Engineer: Start with the two chains. The target is a MoaD/ThiS family protein from Betaproteobacteria: MSVVHINLPVPLRKLAKGATSIECQANTVLDALLKLDEIDASISARLLEDDRSALKRYINVYVDGKHISKTGGLQTTLANSSKLEIVTAFAGG
The binder is a 66-residue minibinder, and this starting design is our first template: SEEERLERDIMPLAREAFDLYLPGVLDEAKGEGDPAAYIERSFQRFVEKYRPGLERRVLAEWAAQQ

The two are predicted to dock like this:
Amino acid sequence: MSVVHINLPVPLRKLAKGATSIECQANTVLDALLKLDEIDASISARLLEDDRSALKRYINVYVDGKHISKTGGLQTTLANSSKLEIVTAFAGG
Amino acid sequence: SEEERLERDIMPLAREAFDLYLPGVLDEAKGEGDPAAYIERSFQRFVEKYRPGLERRVLAEWAAQQ
Repeated sequence: MSVVHINLPVPLRKLAKGATSIECQANTVLDALLKLDEIDASISARLLEDDRSALKRYINVYVDGKHISKTGGLQTTLANSSKLEIVTAFAGG
Repeated sequence: SEEERLERDIMPLAREAFDLYLPGVLDEAKGEGDPAAYIERSFQRFVEKYRPGLERRVLAEWAAQQ
């Protein structure tokens, strides 16, 4: 299991009691997103389609600065100390 | 027209994306005399704020369908 750091998008920080980032143990991006439910059970359902096969169409995820579409999507493997960033597709400037 | 199609397509996206903000909006609505009206006003403000980004996302999706 890799220890990873997950930066939360602003609207989800309310559910994490204001935290901007979370540490967890996860081997893949999907596993990491599901682990966020330990903070609030509704989190992964707001990020993933109902069958968990894809991100919601307005969610982007980066691992160490690279969009996961370039690295294997939700099956992207994580290294120890990987940095995941969850962002919305519509809020960027 | 393209503008009519864009409006048609951004509203469903906006409704889906508003779910991300709903926990905070619901919490705020607890202090309102008409919570349902507050939630709907909050949705309209969300659309106004993020319309450029919502449009960019829809346009990107149209381009990907070519």

Analyst: Proteins of this family are small sulfur carriers with a ubiquitin-like fold. Everything I describe, structures and outcomes alike, is computed by models; no experiment has checked any of it.

Engineer: What does the site look like?

Analyst: Two binder helices cover it. In helix 1, L13, A17, L20 and Y21 meet a mostly nonpolar surface that includes the target's P11, Y58, I59 and F90. Around that surface, the binder's E16, D19 and D27 form salt bridges with the target's R57, R46 and K14. In helix 2, F46, Y50 and L54 gather on the target's F90, while E61 pairs with the target's R57. Both chains have an R57, so I always say whose I mean. Each replacement is made alone on the template, and is carried forward only if predicted binding improves.

Engineer: First, P23E. P23, in helix 1, packs against the target's L15 and R46. Tell me what P23E does to affinity for the target.

Analyst: Lowers it, by the prediction, so P23 stays. E23 gains a salt bridge with the target's R46, but E16 loses its own with the target's R57, and L20 and D27 lose packing on R46 and K14. The new charge pair probably doesn't repay those losses.

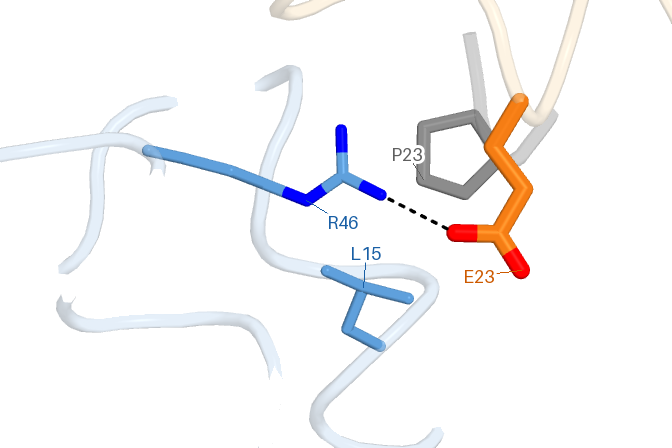
P23E in close-up, with the old side chain gray, the new one orange and the target's L15 and R46 blue. Only one of the repeated predictions is pictured each time, with dashes for its possible hydrogen bonds; some don't hold up in repeat predictions, and the text doesn't count them.

Engineer: Next is E4A, near the start of the binder, where E4 has no steady contact with the target. A basic question: what does E4A do to affinity?

Analyst: Leaves it alone, as far as the models can tell, and the template is unchanged. A4 has no steady contact either. Removing a charge here likely matters little because the position sits away from the interface.

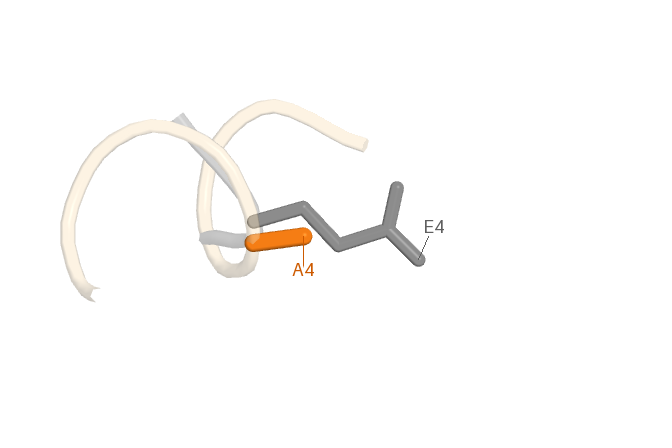
E4A in close-up, with no target residue near enough to be drawn.

Engineer: Y21 in helix 1 packs on the target's P11 and F90. Does binding rise after Y21L?

Analyst: No, the prediction is that it falls, and Y21 is kept. L21 still packs on P11 but no longer on F90. L20 picks up a contact with F90, while D27 stops packing on K14. Leucine lacks the aromatic ring that tyrosine offers to F90, which may be the cost.

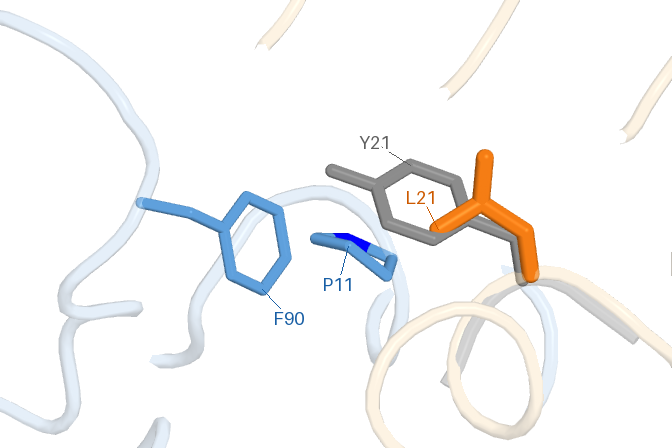
Y21L in close-up, with the target's P11 and F90.

Engineer: G53, in helix 2, only grazes the target's A89 and F90. Tell me what G53N does to affinity.

Analyst: Lowers it sharply in the predictions, so the glycine remains. N53 does pack on F90, and the binder's R57 now packs on the target's R57. In exchange, L20 loses Y58 and I59, and Y21 loses F90. A larger, polar side chain probably crowds a place where glycine leaves room.

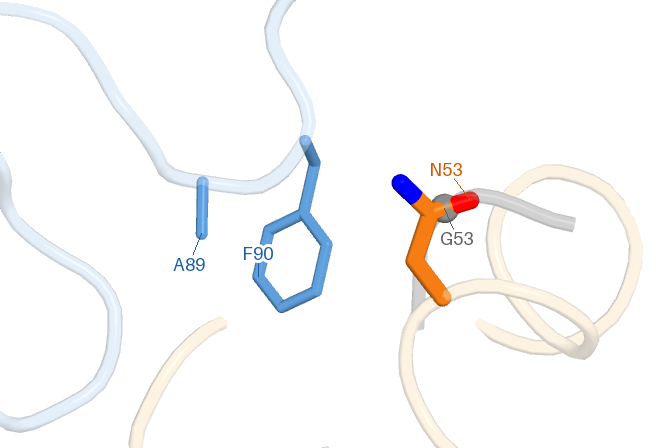
G53N in close-up, with the target's A89 and F90.

Engineer: F46Y adds a single hydroxyl to a helix 2 residue that packs on the target's F90. What does that do to affinity?

Analyst: Reduces it, and the predicted drop is large; the template keeps F46. The models no longer settle on a reliable docked arrangement, so there are no new contacts to read. The likely problem is a polar group placed in a nonpolar contact.

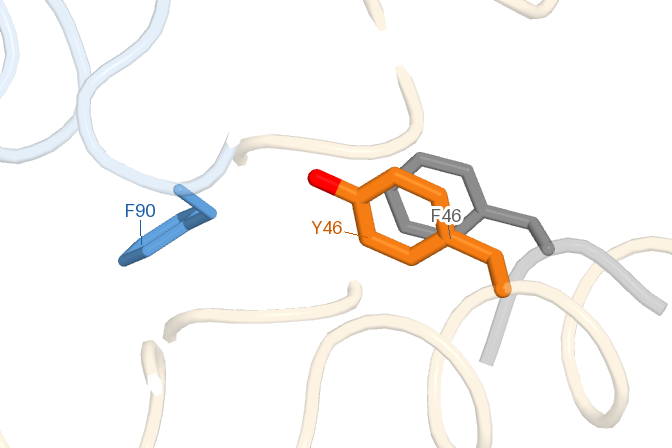
F46Y in close-up, with the target's F90.

Engineer: L13, in helix 1, packs on the target's R57 and Y58. Determine whether binding rises after L13R.

Analyst: No, it falls, and by a wide margin in the prediction. L13 stays. Again the modelled complex is too uncertain to give contacts for R13. Putting a positive charge beside the target's own R57 is presumably unfavorable.

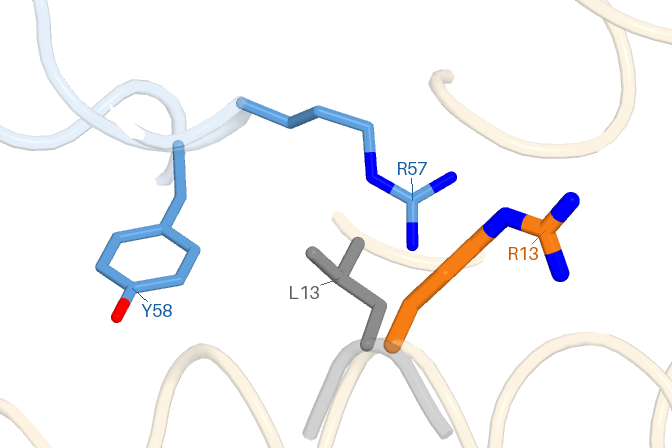
L13R in close-up, with the target's R57 and Y58.

Engineer: D19 in helix 1 holds the target's R46 in three ways: a backbone hydrogen bond, packing and a salt bridge. What does D19Y do to affinity?

Analyst: Lowers it, according to the models, and D19 is retained. Y19 keeps the backbone hydrogen bond and the packing, but the salt bridge is gone, since tyrosine has no negative charge to offer. E16 also loses its salt bridge with the target's R57. The missing charge pairs are the plausible reason.

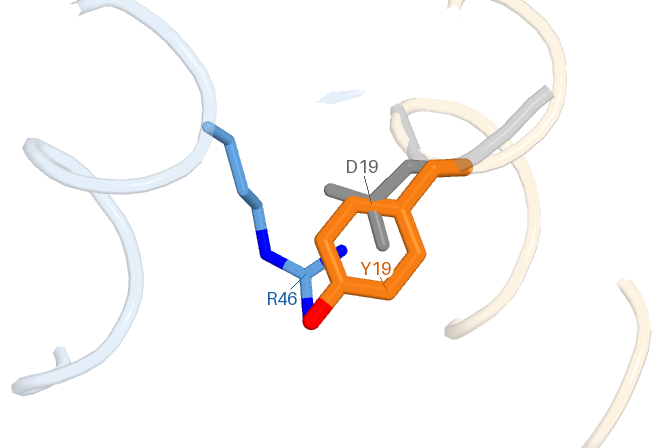
D19Y in close-up, with the target's R46.

Engineer: Back to P23, which packs on the target's L15 and R46. This time the replacement is P23D, a shorter acid than glutamate. What happens to affinity?

Analyst: It is reduced, in the prediction, and the proline stays. D23 forms a salt bridge with R46, but D19 loses its own with that same arginine. E16 loses its salt bridge with the target's R57, and L20 stops packing on R46. The new acid seems to replace existing interactions rather than add to them.

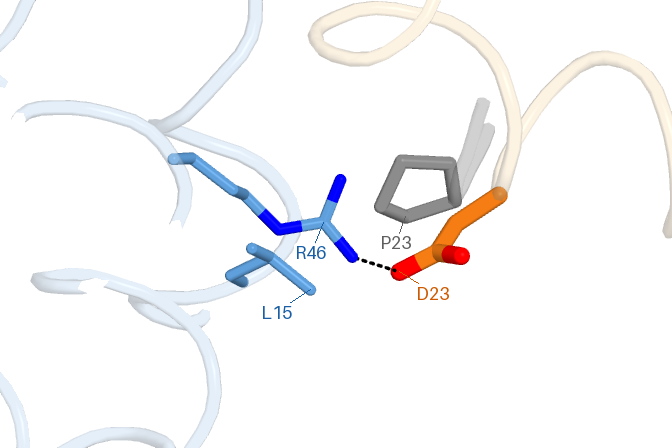
P23D in close-up, with the target's L15 and R46.

Engineer: L13 again, still packed on the target's R57 and Y58. L13Q is polar but uncharged. Does binding rise?

Analyst: No, the models expect a large fall, so L13 is kept. They give no dependable placement for Q13 on the target. Since Q13 is neutral, charge can't be the whole story at this position; polarity itself is probably unwelcome.

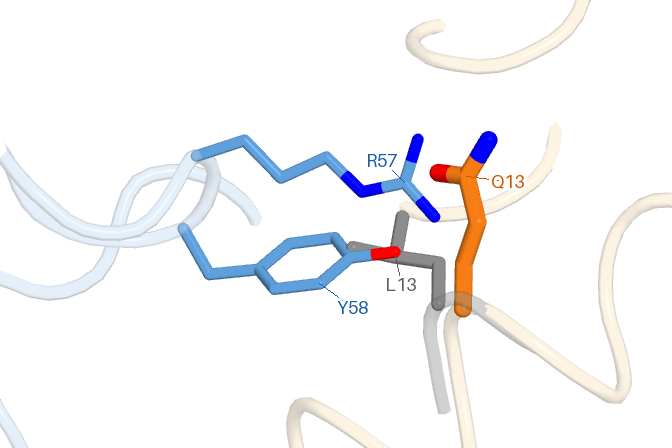
L13Q in close-up, with the target's R57 and Y58.

Engineer: If acids don't suit position 23, try a nonpolar side chain: P23I, where P23 packs on the target's L15 and R46. Tell me what it does to affinity.

Analyst: Lowers it, again by prediction, and P23 stays. I23 keeps both of the proline's contacts, yet D27 loses its packing and its salt bridge with the target's K14. That loss may contribute, but the contacts don't show why proline is preferred over all three alternatives.

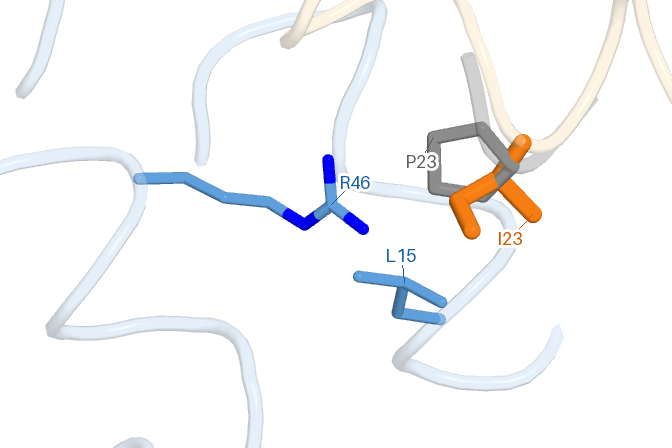
P23I in close-up, with the target's L15 and R46.

Engineer: One more at L13, which touches the target's R57 and Y58. L13Y is large and aromatic. What does it do to affinity?

Analyst: Leaves it about where it was, in the models' estimate, so the template doesn't change. Y13 packs on R57 and Y58 and adds F90. Meanwhile the binder's R57 gains packing on A89 but loses its hydrogen bond to the backbone of the target's R57. Gains and losses may roughly cancel.

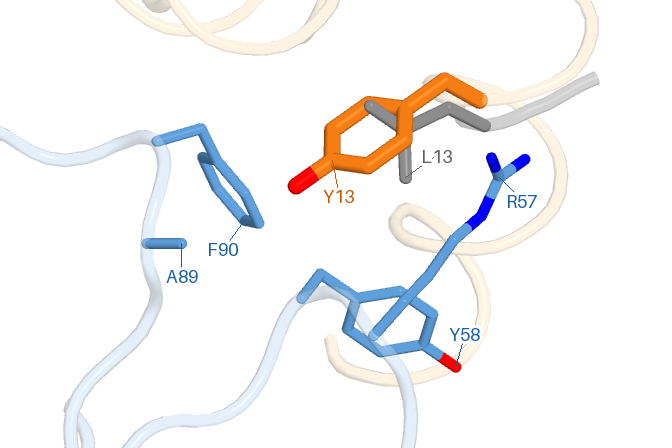
L13Y in close-up, with the target's R57, Y58, A89 and F90.

Engineer: G24, in helix 1, has only a marginal contact with the target's K14. Determine whether binding rises after G24L.

Analyst: No, it falls in the prediction, and G24 remains. L24 does pack on K14, so more contact doesn't mean better binding here. A nonpolar side chain is probably a poor partner for a charged lysine.

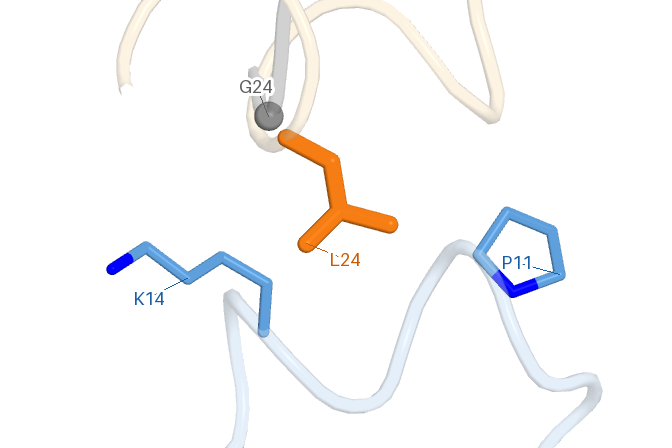
G24L in close-up, with the target's P11 and K14.

Engineer: A17 is a small residue in the middle of helix 1, packed on the target's Y58 and F90. What does A17I do to affinity?

Analyst: Lowers it severely, by the models' reckoning, so the alanine is kept. No trustworthy docked arrangement comes back, and contacts for I17 can't be listed. Isoleucine is nonpolar too, so size is the likelier culprit.

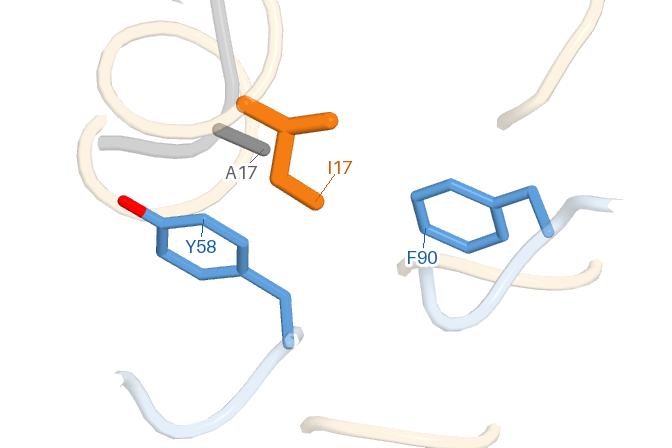
A17I in close-up, with the target's Y58 and F90.

Engineer: P12 sits in helix 1 next to L13 but has no steady contact with the target. What does P12D do to affinity?

Analyst: Raises it, the models predict, so P12D is carried forward and joins the template. D12 has no steady target contact either, so the interface doesn't explain the gain. An effect on the binder's own helix is possible, but that is a guess.

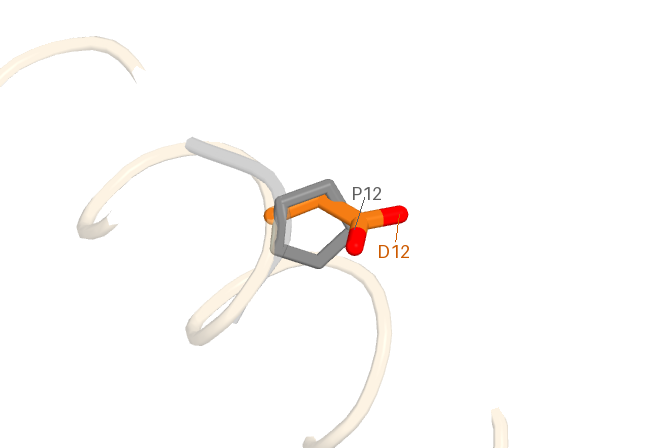
P12D in close-up, with no target residue near enough to be drawn.

Engineer: On the template with D12, Y50 in helix 2 packs on the target's F90 and A91. Does binding rise after Y50I?

Analyst: No, it drops a long way in the prediction, and Y50 stays. I50 keeps F90 but loses A91, and both Y21 and F46 lose their packing on F90. An aromatic side chain seems to suit this cluster better than a branched aliphatic one.

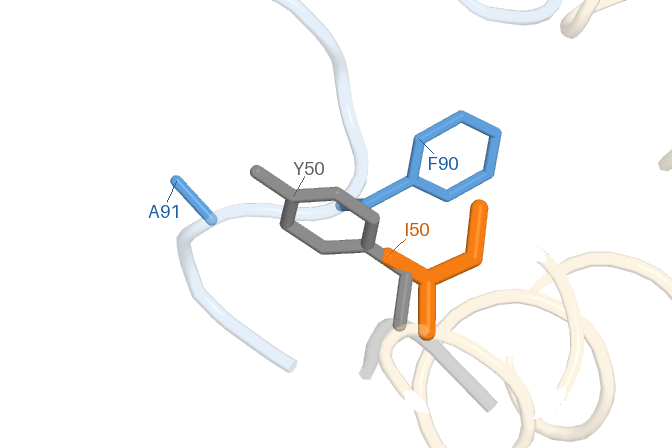
Y50I in close-up, with the target's F90 and A91.

Engineer: E55, in helix 2, makes no steady contact with the target. Tell me what E55R, a full reversal of charge, does to affinity.

Analyst: Leaves it essentially unchanged, on the computed evidence, so E55 stays. R55 has no steady target contact either. The side chain is probably too remote for its charge to count.

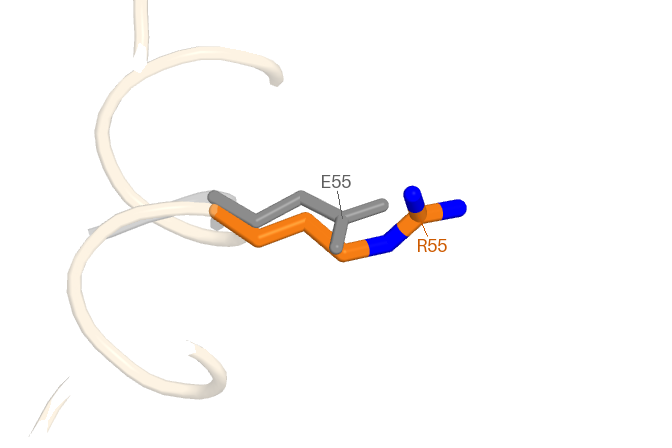
E55R in close-up, with no target residue near enough to be drawn.

Engineer: L20, in helix 1, packs on the target's P11, L12, R46, Y58 and I59. L20W offers a much larger surface. What does it do to affinity?

Analyst: Reduces it, and the models put the loss as large; L20 is kept. W20 holds all five contacts, adds P9 and L47, and hydrogen-bonds to Y58. But D19 loses its backbone hydrogen bond and salt bridge with R46, and Y21 loses F90. The bulk of tryptophan probably disturbs its neighbors.

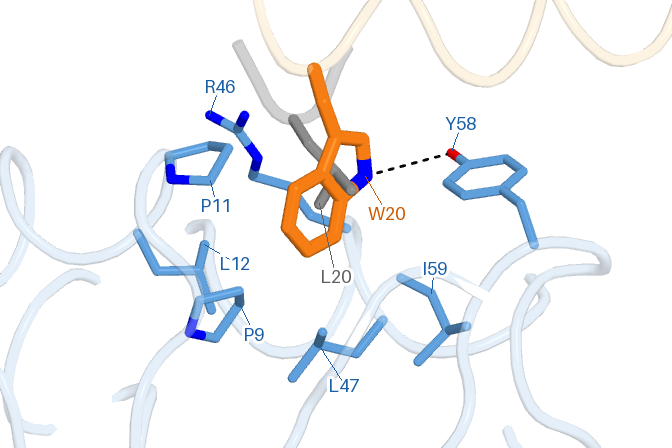
L20W in close-up, with the target's P9, P11, L12, R46, L47, Y58 and I59.

Engineer: The binder's R57, in helix 2, hydrogen-bonds through its side chain to the backbone of the target's R57 and packs on A89. Does binding rise after R57I?

Analyst: Yes, it rises in the prediction, and I57 enters the template alongside D12. I57 gives up the hydrogen bond but packs on Y58, A89 and F90. L20 gains F90, while E16 stops packing on Y58. A nonpolar side chain likely suits these neighbors better than a charged one, and it no longer sets an arginine near the target's own.

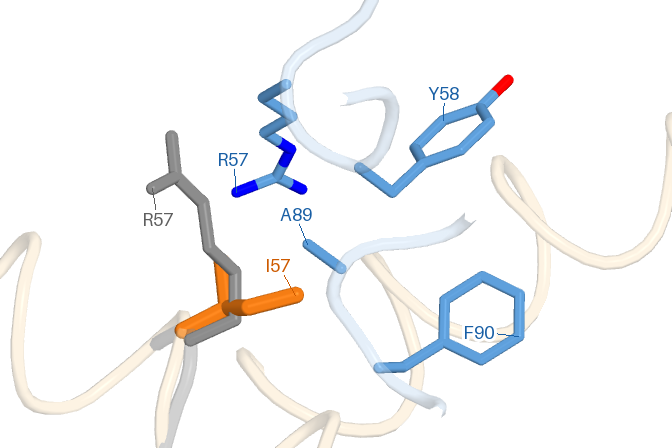
R57I in close-up, with the target's R57, Y58, A89 and F90.

Engineer: So which design is the overall best?

Analyst: The one carrying P12D/R57I, predicted to bind far better than the starting design: SEEERLERDIMDLAREAFDLYLPGVLDEAKGEGDPAAYIERSFQRFVEKYRPGLERIVLAEWAAQQ

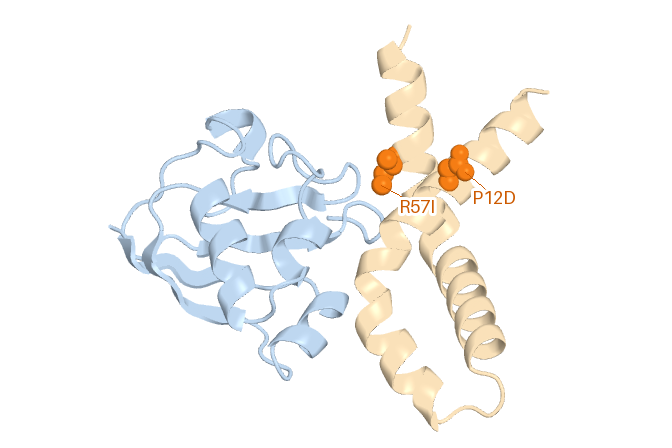
The whole final complex, with the target pale blue, the binder pale orange and the side chains that differ from the start shown as orange spheres.

Engineer: What does this target want from a binder?

Analyst: The predictions favor a snug nonpolar center with charges around it. Around the target's F90, they favor aromatics at Y21, F46 and Y50, and even tyrosine is a poor stand-in for F46. I57 adds nonpolar contact there. Position 13 accepts leucine or tyrosine, but not arginine or glutamine. L20 is preferred to the bulkier tryptophan.

Small residues matter too: keep A17, G24 and G53, where each larger replacement tried is predicted to hurt. At the rim, keep D19 for the target's R46. E16 and E61 face the target's R57, and D27 faces K14; those three are never replaced, so their value is inferred from their contacts.

Keep P23, since glutamate, aspartate and isoleucine all do worse. D12 is favored for reasons the contacts don't reveal, while positions 4 and 55 tolerate the one change tried at each. Above all, avoid judging a replacement by its new contacts alone: P23E, G53N, G24L and L20W all gain some, and all are predicted to bind less well.